# Side-chain swaps in a minibinder against a Microbulbifer DNA-methyltransferase

The site on this Microbulbifer DNA-methyltransferase posed a problem of mixed chemistry. Aromatic and aliphatic side chains lay along its helices among acidic and basic ones, with glycine-containing loops nearby. An 85-residue helical minibinder had to fit this surface while accommodating its charges and exposed backbone.

Target sequence: MEFKKFSIGNVTLYQGDALAVLSSLTEQSIGAVITDPPYASSGASALTKAIAPSKKYVQSGQKKSYPEFQGENRDQRSFCFWSTLWASECYRIAKDGAPICVFSDWRQLPTTTDYLQAGGFTFNGIVPWDKTESTRPAKGRFRAQAEYIVWGFKGRCVTEKNPVYLAGSVRARVNPKEKLHMTGKPIAVMDHIIKIVPPGETVIDPFMGSGSTGVSAINAGLSFTGIEASPEYFALAKERLIEAYKAYTEEGA

Starting binder sequence: QKKLSPKELEEVKKENKALLLHAAARLRRLAKKVKDLDPELSKQLKDMIAIAEKMAEKQESPVPIIPSMYSLVVQSWGVIKAAAQ

Backbone model:
């Protein structure tokens, strides 16, 4: 498996397939998993394969679709199993007691809770993210105002490592300025979630996209490992994370 | 109807093989974990590994065996977690 590696200080980035890169990493070397993985493709996957997945999902802030397979059934079961594979690798490389946090919308929520457990993690709950009334209203329907963080641990939580009390929900609007930079999730949400990570640990994001998890990890004084297969998103994330690292080290020094 | 270019078809075949090999590796790890806990489940995992590796060599679609592989993964974690109590 071929992939490129970049490092600056305690930030390590890989350009490559998530499963391939994860499989190369040392067991029990990572202190937390925080990620916003790709969503399942909506129907007709063979017809949509010629269209770049990132372009299809740009206006929603979503990352690339999971790999599509030749076959009669490209439903949620196939996506769930593919996701079980990368979750299993995350389980292997995670230290005992390491938290995992996976972002999901309402469509993927049941599948996300399933594959987190099939990967070997406990399922400890869901942190709702209330995007506020700043989301697009929908006549005759409930506004699609919430997203979710499905979370758990490798085994049991080790409270001695991180004796924190964290809110079980977070309220933060989608900032138009952040959306214009294709940053994915707001930094305010990431900064809340990152607090579950014990001090001094390494956070991995196998689907880092534009690098929002990495920015929050750096700002929290944590180490970060990120993986991104798209050359375009990798370049964007690398630039952002170099900038965040330099800002953090200059302020802290 | 759902016609792929020759280049797209080759990419799908590569993805098929990659998924099947990753799946086989994960099942092998589970088979080792459950070997002393549930030897029959470990054998079922090993039989599925052989199927997945054979399909990977032919670059066949993983879709027909995904339900079986997932069921074995879920059963395996059920056994592992029960033994840890």
């Amino acid at each position: 498996m071929e992939f490129k590696k970049f490092s600056i200080g305690n930030v390590t980035l890989y350009q490559g397939d998530a499963l391939a890169v994860l499989s190369s990493l040392t067991e029990q070397s990572i202190g937390a998993v925080i990620t916003d993985p790709p969503y399942a493709s909506s129907g007709a996957s063979a017809l949509t394969k010629a269209i770049a997945p990132s372009k299809k999902y740009v206006q929603s802030g979503q990352k690339k679709s999971y790999p599509e397979f030749q076959g009669e059934n490209r439903d949620q079961r196939s996506f769930c199993f593919w996701s079980t594979l990368w979750a299993s690798e995350c389980y292997r490389i995670a230290k005992d007691g390491a938290p995992i946090c996976v972002f999901s919308d309402w469509r993927q929520l049941p599948t996300t809770t399933d594959y987190l457990q099939a990967g070997g993690f406990t399922f400890n709950g869901i942190v709702p993210w209330d995007k506020t009334e700043s989301t697009r209203p929908a006549k005759g329907r409930f506004r699609a105002q919430a997203e979710y963080i499905v979370w758990g641990f490798k085994g049991r939580c080790v409270t001695e490592k991180n004796p924190v009390y964290l809110a079980g929900s977070v309220r933060a609007r989608v900032n138009p300025k952040e959306k214009l930079h294709m940053t994915g999730k707001p930094i305010a949400v990431m900064d809340h979630i990152i607090k579950i990570v014990p001090p001094g640990e390494t956070v991995i994001d196998p689907f880092m996209g534009s690098g929002s998890t990495g920015v929050s990890a750096i700002n929290a004084g944590l180490s970060f490992t990120g993986i991104e297969a798209s050359p375009e998103y990798f370049a964007l994330a690398k630039e952002r994370l170099i900038e965040a690292y330099k800002a953090y080290t200059e302020e802290g020094a | 109807q759902k016609k792929l270019s020759p280049k797209e078809l080759e990419e799908v075949k590569k993805e098929n093989k990659a998924l099947l090999l990753h799946a086989a590796a994960r099942l092998r790890r589970l088979a080792k974990k459950v070997k002393d806990l549930d030897p029959e489940l470990s054998k079922q995992l090993k039989d599925m590994i052989a199927i997945a590796e054979k399909m990977a060599e032919k670059q066949e679609s993983p879709v027909p065996i995904i339900p079986s592989m997932y069921s074995l993964v879920v059963q395996s974690w059920g056994v592992i977690k029960a033994a840890a109590q």

All structures and binding effects were computed, and none was measured.

In the starting model, the binder's first helix placed Leu19, Ala23, Arg26 and Arg29 along the target helix running from Phe81 to Arg92. The binder's third helix contributed Ile66, Met69, Tyr70, Val73 and Trp77, which together reached from target Ser78 to the loop at Gly120. Each mutant was compared with the parent sequence, meaning the best design up to that point. Swaps always refer to binder residues.

## Arg29→Gly + Pro67→Lys

This mutant's predicted engagement with the target faded sharply, and the parent sequence was kept. Binder Arg29, in the first helix, had formed a salt bridge with target Glu89 and packed against target Arg92 despite their like charges. Glycine kept neither contact. In the third helix, Pro67 had only grazed target Arg77, and lysine brought a positive charge close to it. The binder also shifted. A lost salt bridge, a more flexible helix and new repulsion were all plausible costs, but the pairing left them unresolved.

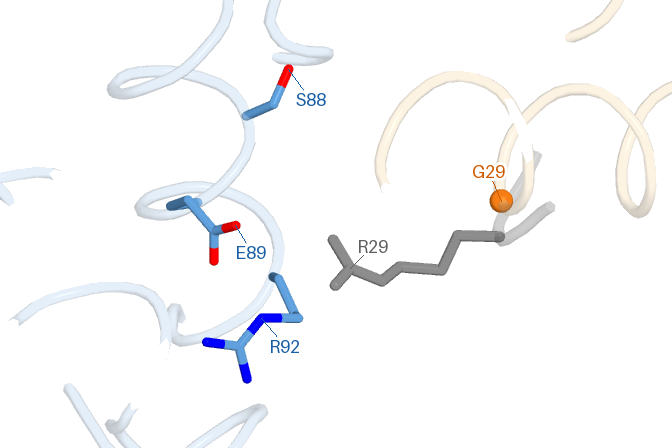
Arg29→Gly near target Ser88, Glu89 and Arg92, with the old side chain in gray, the new one in orange and target residues in blue. Dashes in these pictures mark polar contacts in a single prediction; the text goes by what most predictions agree on, which may be fewer bonds.

## Leu19→Phe

For Leu19→Phe, modelled binding worsened greatly, and the swap was dropped. The leucine, in the binder's first helix, had packed against target Leu85, whereas phenylalanine lay against target Phe81 and Trp82. Although those aromatic neighbors looked compatible, the rigid ring may have fitted the space less well than a branched aliphatic chain.

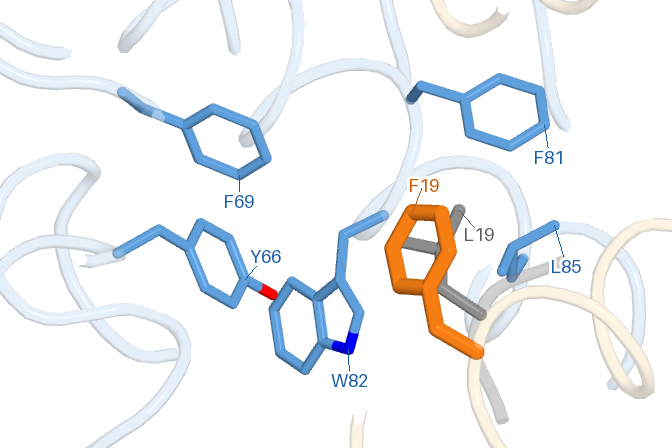
Leu19→Phe among target Phe69, Phe81, Trp82 and Leu85.

## Lys81→Gln

When Lys81→Gln was introduced into the parent sequence, predicted binding weakened, so lysine stayed. Near the end of the third helix, it had brushed target Gln117, Gly120 and Phe121, while glutamine brushed only Gly120. Binder Val12 also lost its packing against target Lys49. Lysine's reach or charge may have suited the loop, though such light contacts offered only a partial explanation.

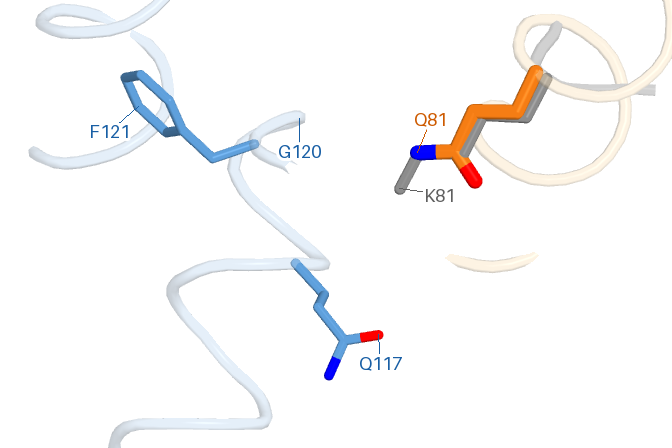
Lys81→Gln beside target Gln117, Gly120 and Phe121.

## Val63→Gln + Val73→Gln

Engagement with the target fell steeply in this mutant's model, and both valines were retained. Loop residue Val63 had just touched target Ser78; glutamine hydrogen-bonded to it and packed against target Arg74. In the third helix, Val73 had packed against target Ala118, while Gln73 instead hydrogen-bonded to target Thr84. The binder moved, and its Tyr70 left target Phe81 for Thr84. The new hydrogen bonds apparently did not repay the disturbed nonpolar packing, though neither swap could be blamed individually.

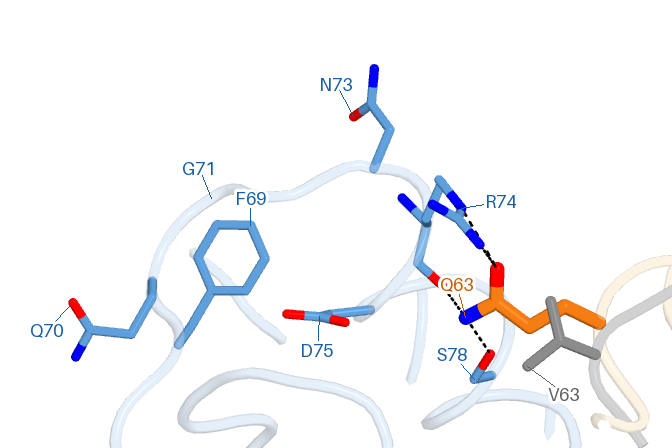
Val63→Gln near target Phe69, Arg74 and Ser78.

## Glu15→Gln + Gln59→Lys

With these swaps, computed binding improved, and the mutant became the parent sequence. Glu15, in the first helix, had formed a salt bridge with target Lys49, whereas glutamine only skimmed target Ala46. Loop position 59 had no persistent target contact before or after, and binder Val12 lost its packing against Lys49. The contacts did not explain the gain. Both swaps made the binder's net charge more positive, but any benefit from that remained conjecture.

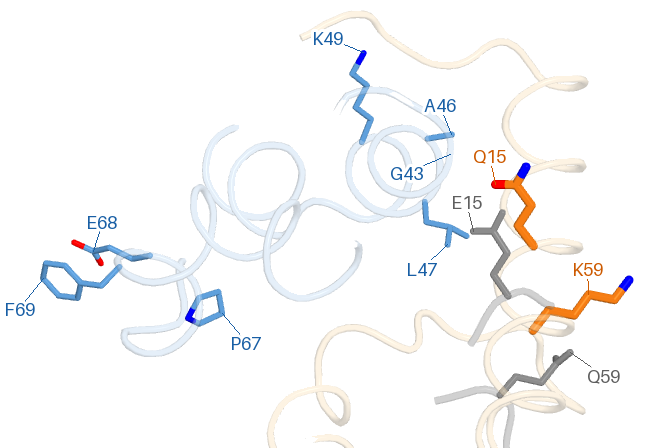
Glu15→Gln + Gln59→Lys, with target residues including Ala46, Lys49 and Glu68.

## Pro67→Gln + Val73→Ile

Adding this pair to the parent sequence strengthened predicted binding, and both swaps were carried forward. Gln67 packed against target Arg77, which proline had scarcely reached. Ile73 kept valine's contact with target Ala118 and extended to Thr84, and the binder's placement shifted. Isoleucine's extra carbon may have filled space while keeping the position nonpolar, and glutamine offered reach without a positive charge. This mutant alone could not apportion the credit.

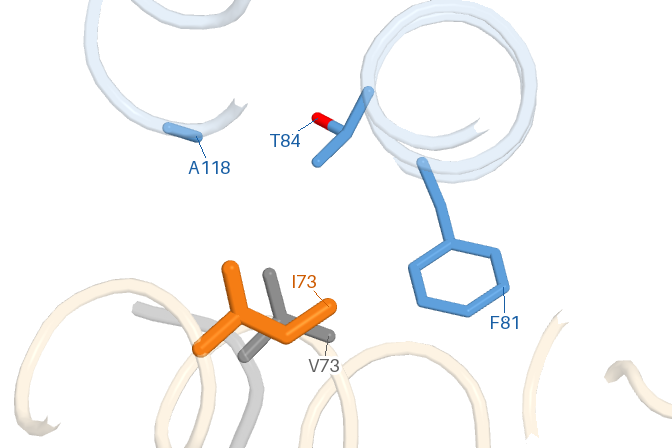
Val73→Ile against target Phe81, Thr84 and Ala118.

## Arg26→Leu

The Arg26→Leu mutant likely engaged the target more strongly, and it became the parent sequence. Arginine, in the first helix, had packed against target Leu85, Ser88 and Glu89 in the starting model and formed a salt bridge with Glu89. Leucine packed only against Ser88. Fewer contacts thus accompanied a better prediction. Perhaps a compact, helix-favoring side chain cost less to bury than a flexible, charged one, especially with binder Arg29 still available to pair with Glu89.

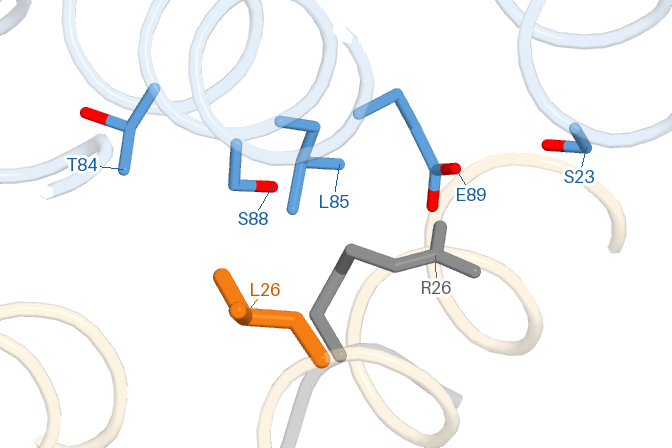
Arg26→Leu beside target Leu85, Ser88 and Glu89.

## Glu8→Arg + Val74→Thr

Here modelled binding held level, and the parent sequence stayed in place. Glu8, early in the first helix, had made no lasting target contact, while arginine formed a salt bridge with target Glu68. In the third helix, Thr74 grazed target Ala118 just as valine had. A peripheral salt bridge may have been worth little in competition with water, or the swaps may have offset each other.

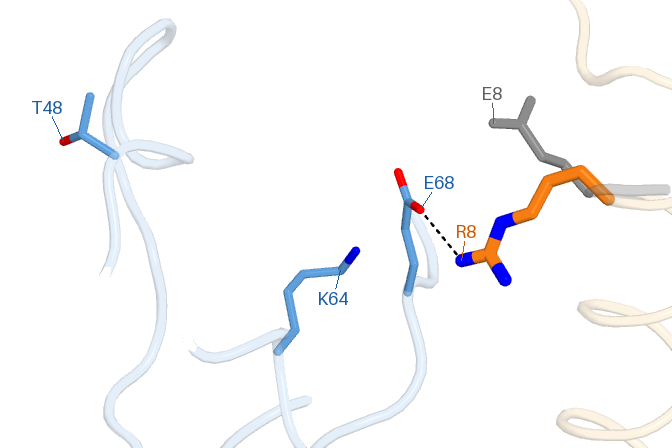
Glu8→Arg near target Thr48, Lys64 and Glu68.

## Leu26→Glu + Tyr70→Thr

When these swaps entered the parent sequence, predicted binding was greatly weakened, and neither was kept. Glu26 still packed against target Ser88, as leucine had, but put an acid in the neighborhood of target Glu89. Binder Tyr70 had covered target Cys80, Phe81 and Ala118, while threonine hardly reached Phe81. Removing the ring probably left a hydrophobic patch poorly filled, although the added charge could also have contributed.

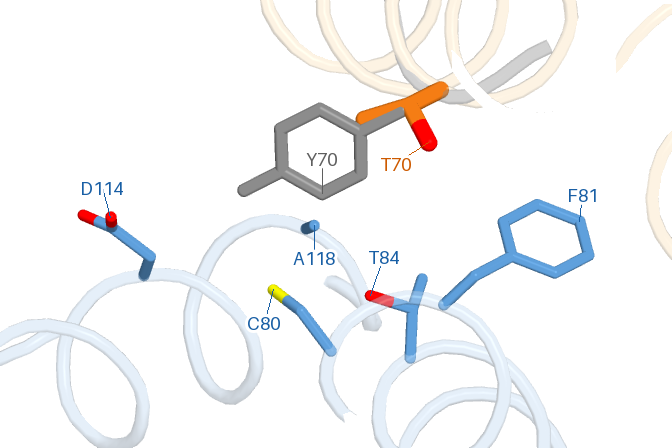
Tyr70→Thr facing target Cys80, Phe81 and Ala118.

## Val12→Thr

The Val12→Thr mutant's engagement likely remained steady, and the swap was not adopted. Valine, in the first helix, had lightly touched target Gln70, and the similarly shaped threonine packed against it. This edge position seemed to accept a hydroxyl in place of a methyl group without benefiting from it.

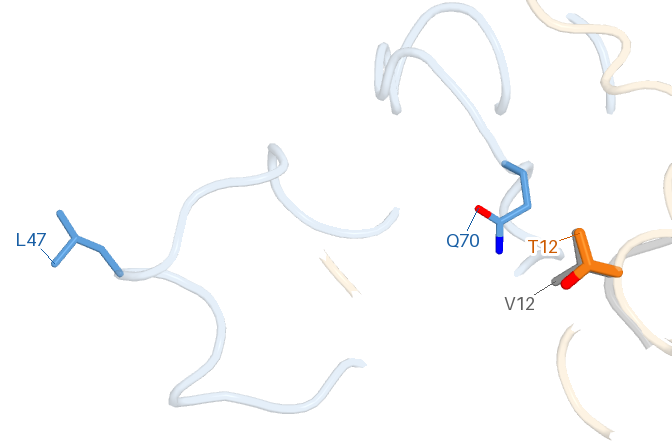
Val12→Thr near target Leu47 and Gln70.

## Ile66→Leu

For Ile66→Leu, computed binding held, and isoleucine remained. Both isomers packed from the third helix against target Ser78 and Phe81, although binder Ala23 lost contact with target Leu85 in the mutant. Nonpolar bulk appeared to matter more here than the position of the branch.

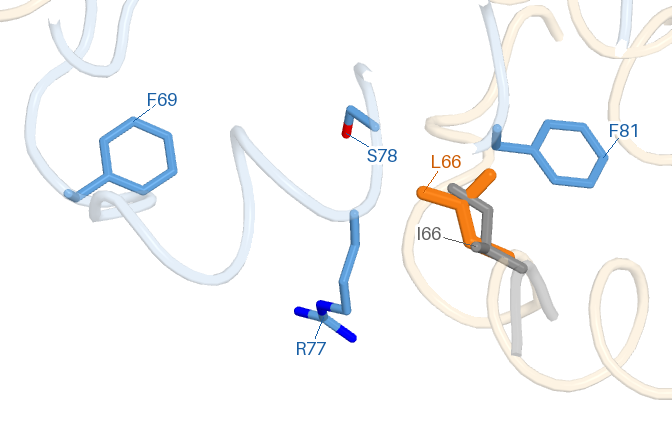
Ile66→Leu against target Ser78 and Phe81, with Phe69 and Arg77 nearby.

## Ala23→Asp

Introducing Ala23→Asp weakened predicted binding severely, so the parent sequence was retained. Alanine, in the first helix, had sat against target Phe81 and Leu85. Aspartate touched the same residues, but binder Leu19 lost its packing against both. The likely cost was a carboxylate pressed onto a nonpolar surface without a charged partner, compounded by disruption of the neighboring leucine.

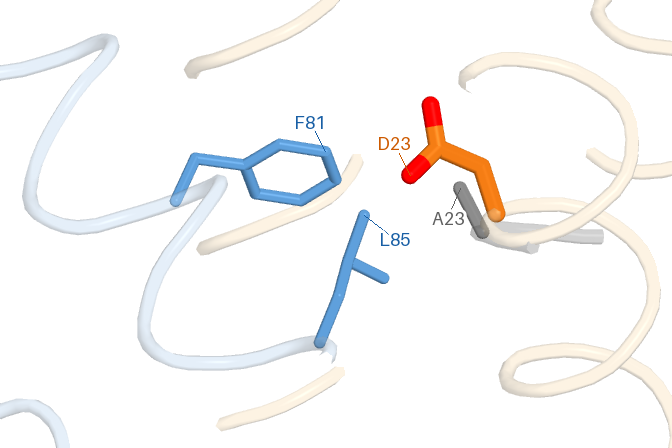
Ala23→Asp against target Phe81 and Leu85.

## Ser61→Leu + Trp77→His

This mutant's modelled engagement dropped markedly, and it was set aside. Loop position 61 traded faint contacts with target Phe69 and Gln70 for equally faint ones with Arg74 and Ser78. Binder Trp77, in the third helix, had packed against target Tyr91, Ala118, Gly119 and Gly120 and hydrogen-bonded to the Ala118 backbone. Histidine lost Ala118 and bonded to the Gly119 backbone instead, and the binder shifted. The smaller ring probably covered this surface less well, though the loop swap could not be excluded as a cause.

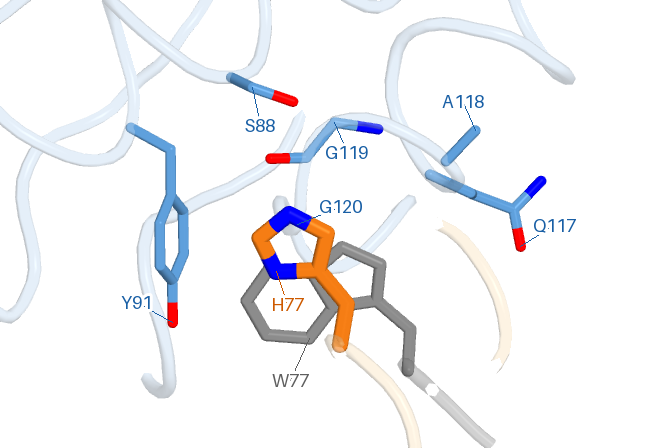
Trp77→His beside target Tyr91, Ala118, Gly119 and Gly120.

## Gln15→Glu + Gln67→Pro

With these reversions, predicted binding held about even, and the parent sequence kept both glutamines. Binder Gln15 had brushed target Pro67 and Glu68, while glutamate found no stable contact. Binder position 67 went from packing against target Arg77 to merely grazing it. The glutamines therefore seemed dispensable together, which pointed indirectly to Lys59 and Ile73 as the sources of the earlier paired gains.

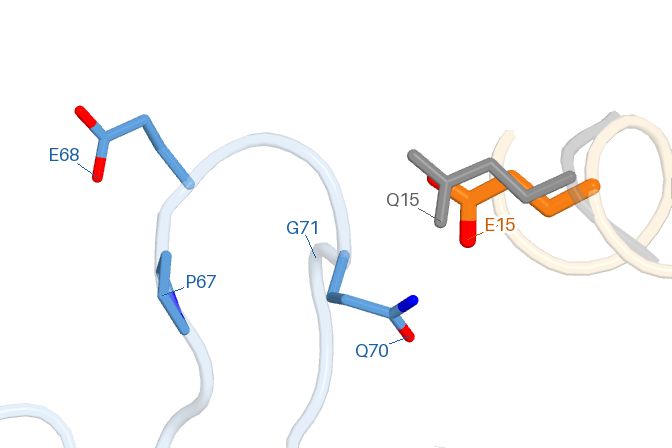
Gln15→Glu near target Pro67, Glu68 and Gln70.

## Leu4→Val + Ile66→Leu

When this pair was placed in the parent sequence, computed binding was essentially unchanged, and neither swap was carried forward. Leu4, in the binder's opening loop, had skimmed target Gln70, and valine made no consistent contact. Leu66 again matched isoleucine's packing against target Ser78 and Phe81, and binder Ala23 again lost target Leu85. Since Ile66→Leu alone had been neutral, position 4 appeared to contribute little.

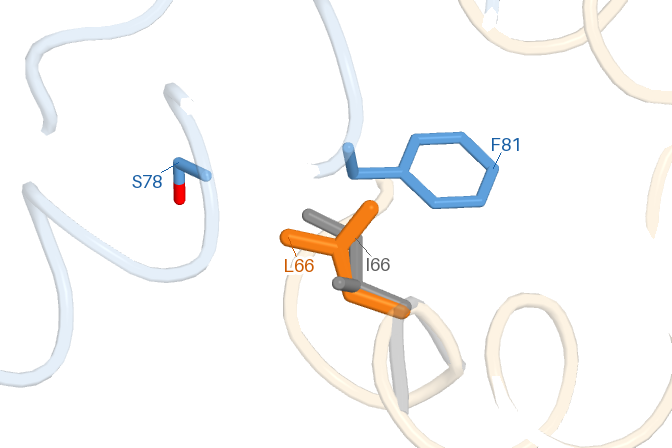
Ile66→Leu at target Ser78 and Phe81, with the old binder superimposed on the new pose.

## The resulting design and what the target favored

The best design carried Glu15→Gln + Arg26→Leu + Gln59→Lys + Pro67→Gln + Val73→Ile. Its predicted binding was far better than that of the start, and its interface was modelled with confidence.

Final binder sequence: QKKLSPKELEEVKKQNKALLLHAAALLRRLAKKVKDLDPELSKQLKDMIAIAEKMAEKKESPVPIIQSMYSLIVQSWGVIKAAAQ

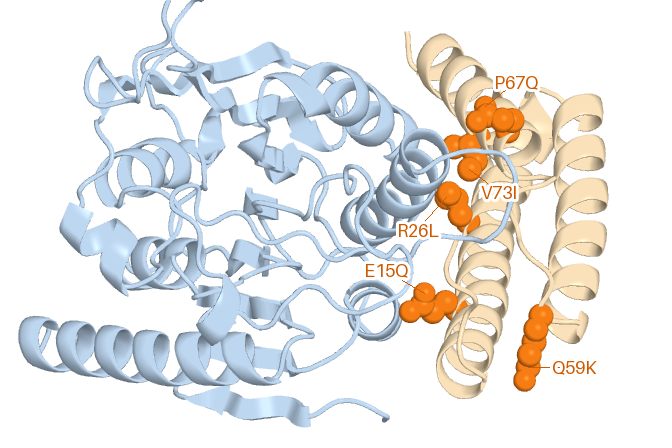
The whole final complex, with the target in pale blue, the binder in pale orange and side chains that differ from the start as orange spheres.

The predictions favored a closely fitted nonpolar core around target Phe81 and Leu85. On the binder, that meant leucine rather than phenylalanine at 19, a small uncharged residue at 23, and isoleucine or leucine at 66, with Met69 also resting on Phe81. Leucine was preferred to arginine at 26. Paired swaps suggested, less directly, a large aromatic at 70, isoleucine at 73, and tryptophan at 77 to cover target Tyr91 and the Ala118–Gly120 segment.

At the rim, the models favored keeping binder Lys81, which finally hydrogen-bonded to the target Phe121 backbone, and probably Arg29 opposite target Glu89. Binder positions 4, 8, 12, 15 and 74 appeared tolerant of the swaps tried. The changes to avoid, by these predictions, were charged or polar groups in the nonpolar core, smaller replacements for the binder's interface aromatics, and possibly a positive charge beside target Arg77. An added salt bridge or hydrogen bond was not in itself a sign of better predicted binding.